The starting design is an 86-residue helical minibinder that lies against a putative zinc-finger domain-containing protein from Atribacterota. Its third helix runs through the middle of a largely hydrophobic interface, flanked by the other three.

Target: MDCKEAVEKLYLYLDGEILTPQERKDFEEHLRICRKCCEKFDFEKNLLNLIKSNCLDTPLPATLVNKVLTVINSF

Starting binder: SSERYAKAALVLLNIMATFIGSAPLSEEPKAQIRRLKSEVENNPEEMTAKRLGYTVNLFYLVYSAFIKNGMDDKAERMEDLLEEAV

In silico complex, binder last:
């Protein structure tokens, strides 16, 4: 597994999407030997954990949500 | 396309960066937001819809932190800058 393939598998692994047992093994071995991919994985994992651990308990105004959607759709 | 996702994400990240110094958040989330901005700036071709979704949720987190702490003027400024970006 090269670094390009490892980046593609990273989100599948973090989201709990199905990797074959061989794909999971190859991905995990790549993280043991490639510092760049390991650092990238740790960053994405920490980012996902930050979002999950910060439950939004403040209602968001519809105006804010609509403005964010407008920005996303402008590009 | 990763380019479109990166452009949208950077609008949100640049607004967050403007206010992150005064944001009522611990240093870890601040550092992660700053790192995400740098990653998107330096590697826009690696941007995904998933990472854009993370960016949107971080924007809401910063906005909500201001509201929870009575800093409504800063939350309003964040919203105004969204309007200016389109």
């Amino acid at each position: 597994m090269d670094c390009k393939e490892a980046v593609e598998k990273l989100y599948l692994y973090l989201d709990g999407e199905i990797l074959t047992p061989q794909e999971r093994k190859d991905f995990e071995e790549h993280l043991r030997i490639c510092r760049k991919c390991c650092e990238k994985f740790d960053f994405e994992k920490n980012l996902l954990n930050l979002i999950k651990s910060n439950c939004l308990d403040t209602p968001l105004p519809a105006t804010l949500v609509n403005k964010v959607l407008t920005v996303i759709n402008s590009f | 396309s990763s380019e479109r996702y990166a452009k949208a994400a950077l609008v949100l990240l640049n607004i967050m960066a403007t206010f992150i110094g005064s944001a009522p958040l611990s240093e870890e989330p601040k550092a992660q937001i700053r790192r995400l901005k740098s990653e998107v700036e330096n590697n826009p071709e690696e941007m995904t819809a998933k990472r854009l979704g993370y960016t949107v949720n971080l924007f809401y987190l910063v906005y909500s932190a201001f509201i929870k702490n009575g800093m409504d003027d800063k939350a309003e400024r964040m919203e105004d800058l969204l309007e200016e970006a389109v």

All structures and binding effects here come from computation, not measurement. Each candidate mutates the reference, the best design so far, and is compared with it. Mutated residues are always the binder's, and the partners they touch are the target's.

Q: Binder Lys50 rests against target Tyr11 and forms a salt bridge with Asp15. Does K50H gain or lose affinity?

A: Neither; predicted affinity is conserved, and the reference stays. His50 keeps Tyr11 and hydrogen-bonds to Asp15, which may make up for the salt bridge.

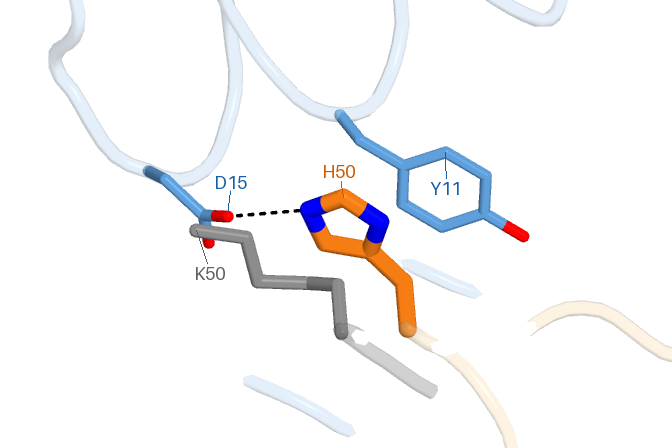
K50H is shown with the old side chain in gray, the new one in orange, and target Tyr11 and Asp15 in blue. In every panel, a dashed line is a polar contact in that particular model; the description keeps to bonds found in a majority of the models.

Q: Binder Leu61, in the third helix, touches target Asn54. Does binding rise after L61I?

A: Yes, predicted binding rises, and this candidate becomes the reference. Ile61 keeps Asn54 and also reaches Ile51. Branching closer to the backbone probably fits this hydrophobic spot better.

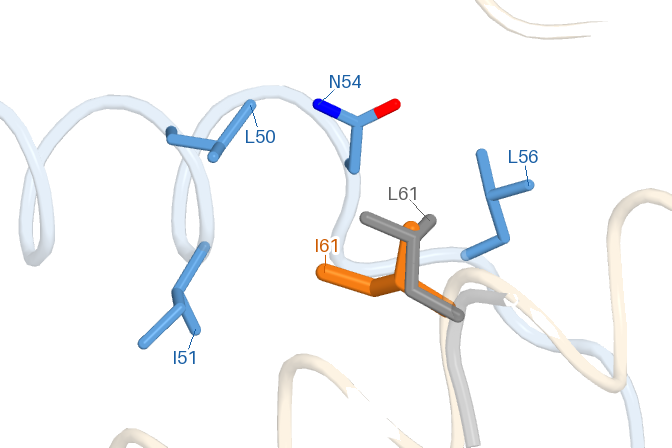
L61I is shown beside target Leu50, Ile51, Asn54 and Leu56.

Q: Binder Tyr63 lies against target Pro61 and Leu64. True or false: with Y63F, the binder no longer binds as well as the reference?

A: False; it is predicted to bind just as well, and the reference stays. Phe63 has the same partners, so the hydroxyl appears dispensable.

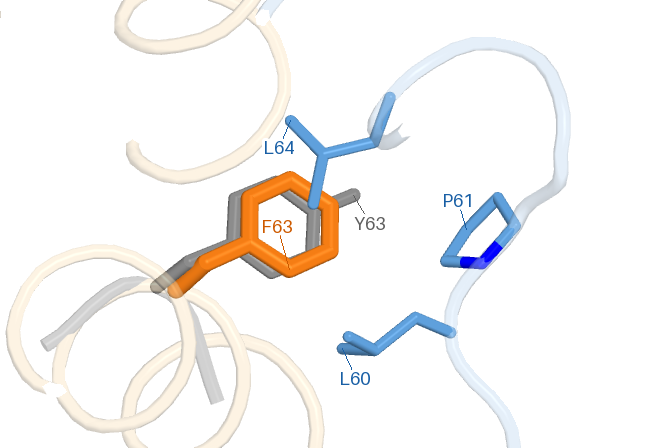
Y63F is shown with target Leu60, Pro61 and Leu64.

Q: Binder Glu39 touches target Phe43, loop residue Glu46 pairs with Lys40, and Leu82 meets Lys67 and Val68. Does E39L/E46V/L82F gain or lose affinity?

A: It loses much of its predicted affinity and is dropped. No reliable bound arrangement emerges, so contacts cannot tell us whether lost charge or added bulk is responsible.

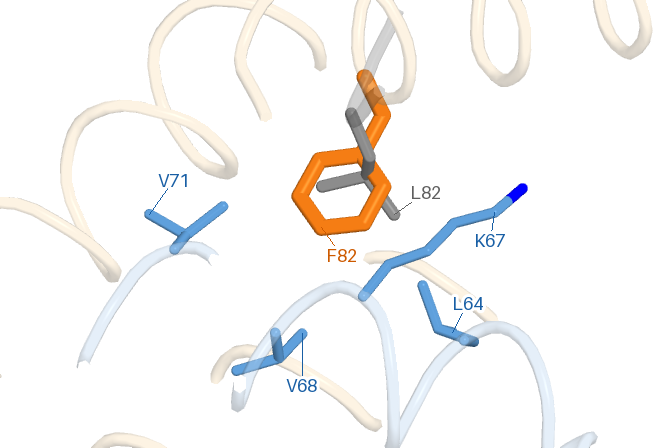
L82F is shown with target Leu64, Lys67, Val68 and Val71.

Q: Along the third helix, binder Arg51 pairs with target Glu44 near Lys40, Leu58 touches Leu50 and Ile51, and Tyr63 covers Pro61 and Leu64. Does binding rise after R51Y/L58M/Y63I?

A: No, predicted binding falls steeply. Tyr51 replaces the Glu44 salt bridge with a hydrogen bond, Met58 shifts to Leu47 and Leu50, and Ile63 has no lasting contact. Losing the charge pair or the aromatic packing could each contribute.

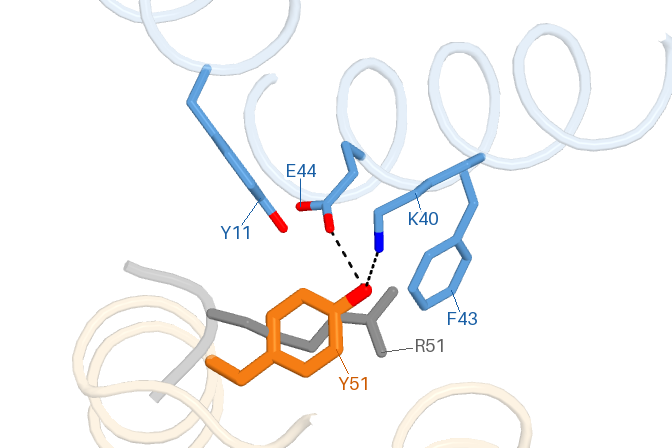
R51Y is shown with target Tyr11, Lys40, Phe43 and Glu44.

Q: Binder Pro29 and Gln32 touch target Leu50, Gln32 also meets Asn46, and Arg51 pairs with Glu44. True or false: P29L/Q32E/R51E binds less well than the reference?

A: True, it is predicted to bind far less well, and its placement is uncertain. Glu51 might repel target Glu44, though that mutation is not tested alone.

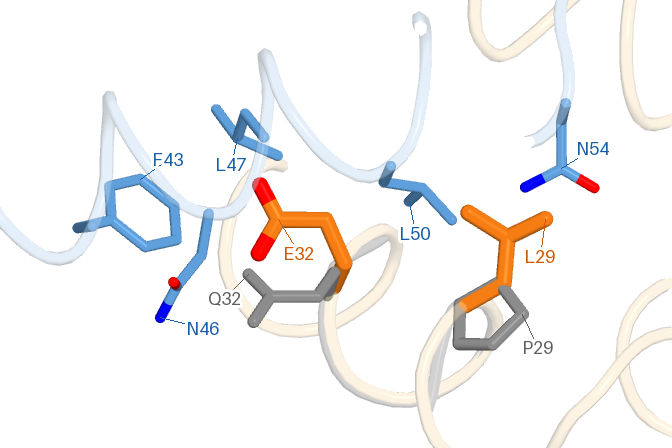
Q32E and P29L, laid onto the earlier design's pose, are shown near target Phe43, Asn46 and Leu50.

Q: Binder Leu36 touches target Phe43 and Leu47, Glu46 pairs with Lys40, and Glu79 engages Thr63, Leu64 and Lys67. Does L36F/E46Y/E79K gain or lose affinity?

A: Neither; computed affinity is conserved, and the reference stays. Phe36 keeps only Leu47, Tyr46 settles against Val7 and Tyr11, and Lys79 just grazes Lys67. New packing may offset the lost salt bridges.

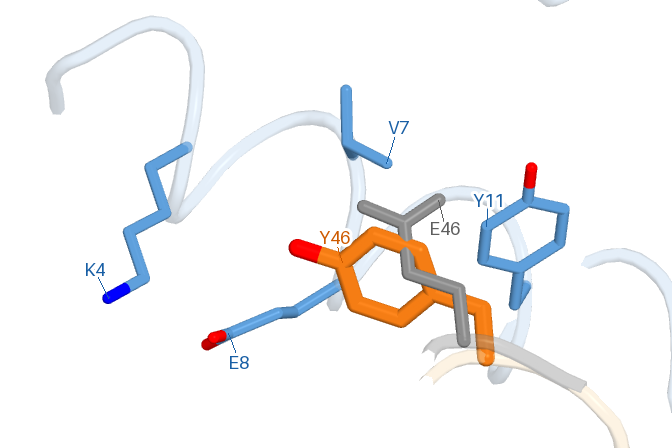
E46Y is shown near target Val7 and Tyr11, with the old binder laid onto the new pose.

Q: Binder Val11, in the first helix, touches target Val71 and Phe75, while Arg35 lies on Phe43 and Glu46 pairs with Lys40. Does binding rise after V11A/R35E/E46N?

A: No, modelled binding falls sharply. Ala11 keeps Phe75 but misses Val71, Glu35 still touches Phe43, and Asn46 finds no stable partner. Thinner packing and altered charges may share the blame.

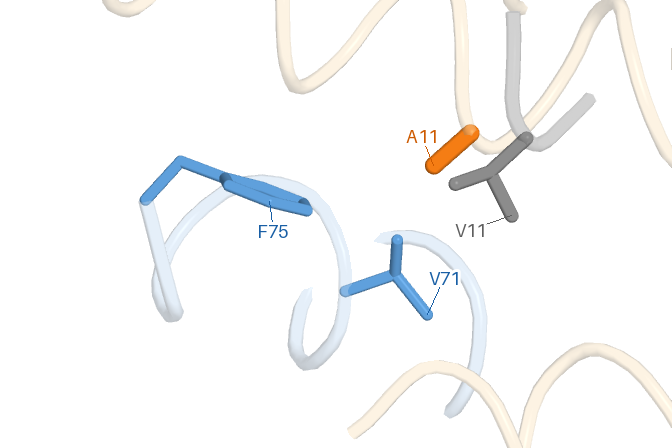
V11A is shown with target Val71 and Phe75.

Q: In the reference, binder Lys68 only brushes target Thr58. True or false: K68I weakens binding?

A: False; predicted binding is about the same, and the reference stays. Ile68 also just skims Thr58, so it probably buries little hydrophobic surface.

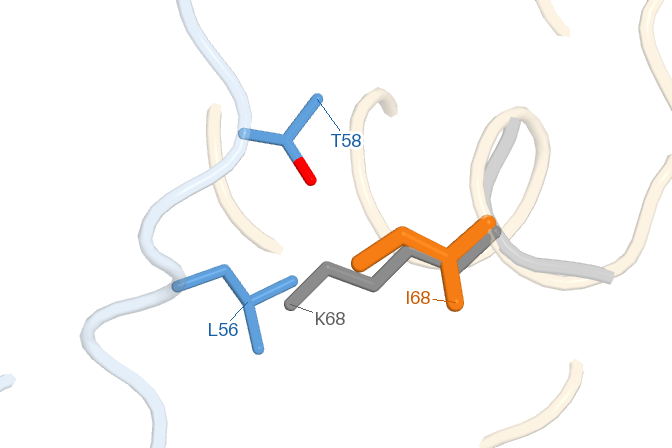
K68I is shown with target Leu56 and Thr58.

Q: Binder Tyr60 nestles among target Leu60, Leu64 and Val68, Leu82 touches Lys67 and Val68, and Glu83 pairs with Lys67. Does Y60N/L82R/E83D gain or lose affinity?

A: It loses heavily in predicted affinity, and no dependable complex emerges. Putting polar and charged side chains against a hydrophobic patch is a plausible cause.

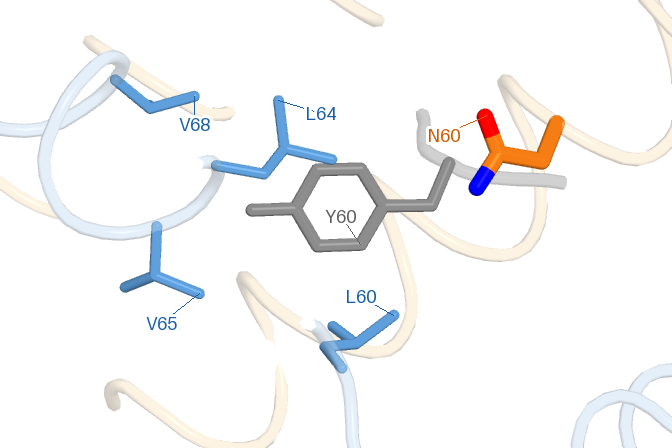
Y60N is shown with target Leu60, Leu64, Val65 and Val68.

Q: Binder Ile61 touches target Ile51 and Asn54. Does binding rise after I61F?

A: No, predicted binding falls. Phe61 keeps Asn54 but trades Ile51 for Leu50. As with leucine, the lack of contact with Ile51 suggests that shape matters more than hydrophobic bulk.

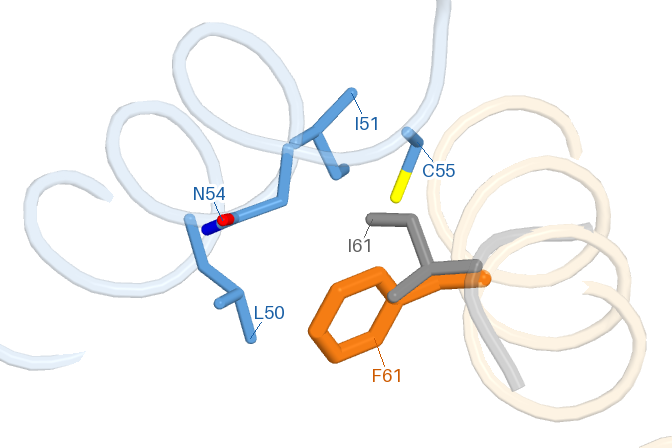
I61F is shown with target Leu50, Ile51, Asn54 and Cys55.

Q: Binder Arg35 lies on target Phe43, Thr48 grazes Tyr11, and Ile61 meets Ile51 and Asn54. True or false: R35W/T48V/I61D binds less well than the reference?

A: True, it is expected to bind far less well. Its position on the target is unresolved. Burying Asp61 beside target Ile51 would probably be costly, although the other mutations may contribute.

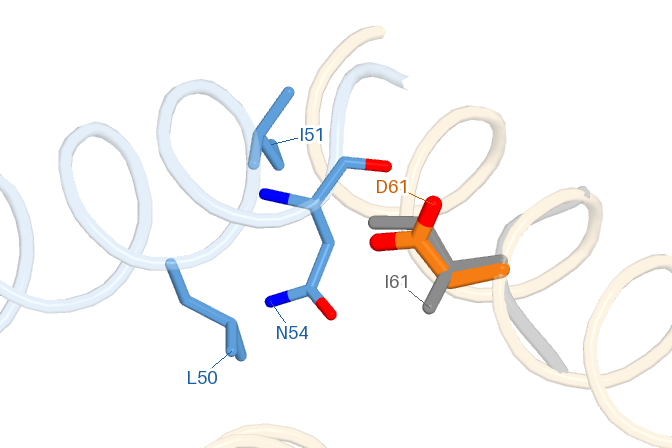
I61D, laid onto the earlier design's pose, is shown with target Leu50, Ile51 and Asn54.

Q: Binder Leu36 touches target Phe43 and Leu47, Tyr60 sits among Leu60, Leu64 and Val68, and Glu83 pairs with Lys67. Does L36Y/Y60F/E83D gain or lose affinity?

A: It gains greatly in predicted affinity and becomes the reference. Tyr36 and Asp83 keep the same partners, while Phe60 adds Val65. A ring without a hydroxyl may suit that nonpolar patch better, but the credit belongs to the set.

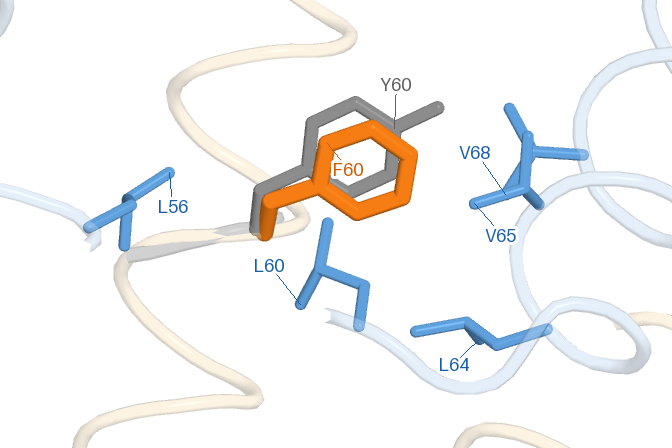
Y60F is shown with target Leu60, Leu64, Val65 and Val68.

Q: Binder Thr48 grazes target Asp15, Tyr54 hydrogen-bonds to Asp15 and touches Leu48 and Ile51, and Ile67 has no regular partner. Does binding rise after T48S/Y54R/I67V?

A: Yes, computed binding rises, and this becomes the reference. Arg54 forms a salt bridge with Asp15, hydrogen-bonds to the Leu14 backbone and keeps Leu48. Ser48 and Val67 make no lasting contact, so arginine is the likeliest contributor, though it is not isolated.

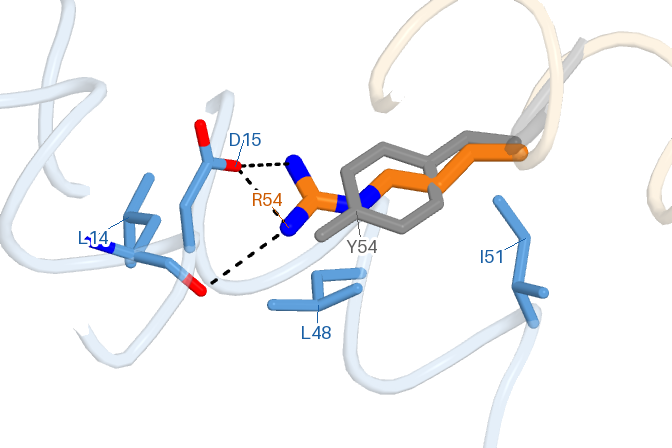
Y54R is shown with target Leu14, Asp15, Leu48 and Ile51.

Q: Binder Arg35 touches target Phe43 and pairs with the target's Glu39, Lys50 engages Asp15 and pairs with Glu17, and Lys68 now pairs with Asp57. True or false: R35N/K50R/K68Q weakens binding?

A: True, predicted binding is much weaker. Asn35 loses contact, Arg50 touches Tyr11 and pairs with Asp15, and Gln68 meets Leu56 and hydrogen-bonds to Thr58. These contacts apparently fail to replace the former salt bridges.

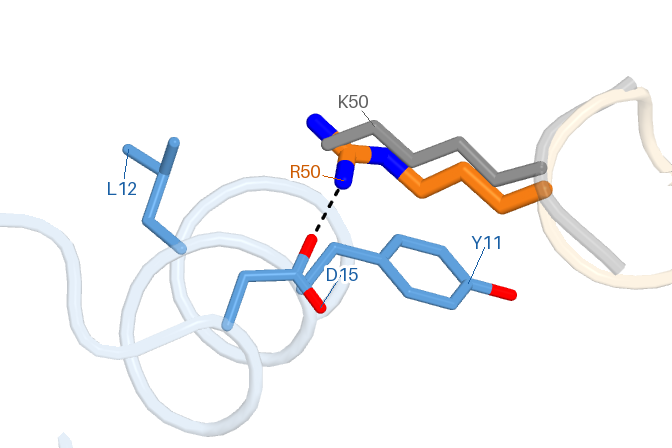
K50R is shown near target Tyr11, Leu12 and Asp15, with the old binder laid onto the new pose.

Q: Binder Gln32, in the second helix, hydrogen-bonds to the backbone of target Asn46. Does Q32L gain or lose affinity?

A: Neither; modelled affinity is conserved, and the reference stays. Leu32 lies against Phe43, Asn46, Leu47 and Leu50, and this packing may simply balance lost polar interactions.

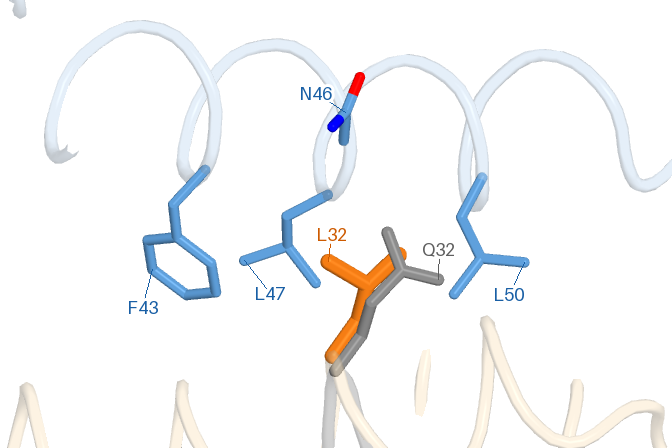
Q32L is shown with target Phe43, Asn46, Leu47 and Leu50.

The best design overall carries L36Y/T48S/Y54R/Y60F/L61I/I67V/E83D. It is predicted to bind far better than the start, with a confidently modelled interface.

Final binder: SSERYAKAALVLLNIMATFIGSAPLSEEPKAQIRRYKSEVENNPEEMSAKRLGRTVNLFFIVYSAFVKNGMDDKAERMEDLLDEAV

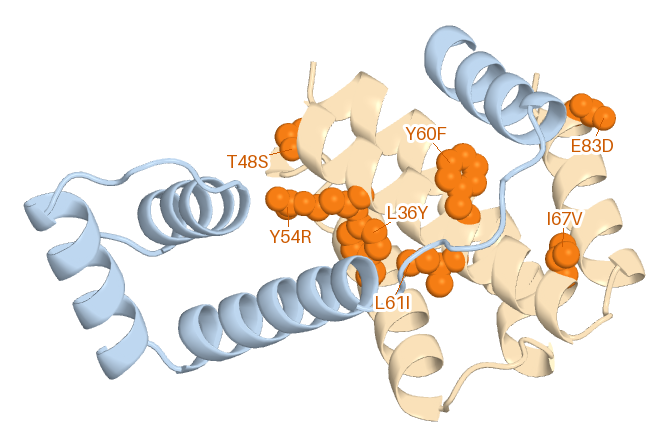
The final complex shows the target in pale blue, the binder in pale orange, and side chains that differ from the start as orange spheres.

So what does this target want? The predictions favor a closely fitted hydrophobic center on the binder's third helix: Phe60 among target Leu60, Leu64, Val65 and Val68, and Ile61 against target Ile51. Only the isoleucine's advantage is isolated by single mutations. Binder position 63 accepts tyrosine or phenylalanine, while binder Val11, Tyr36 and Leu82 extend the packing to target Phe75, Leu47 and Val68, respectively.

Around that center, the predictions favor complementary charges: binder Arg35, Arg51 and Arg54 facing target Glu39, Glu44 and Asp15, and an acid at binder position 83 facing target Lys67. They disfavor phenylalanine at binder position 61 and, on the less certain evidence of combined mutations, small polar or charged side chains at 60, 61 and 82, or loss of the arginines at 35 and 51. Added hydrophobicity at binder position 32 or 68 brings no predicted gain.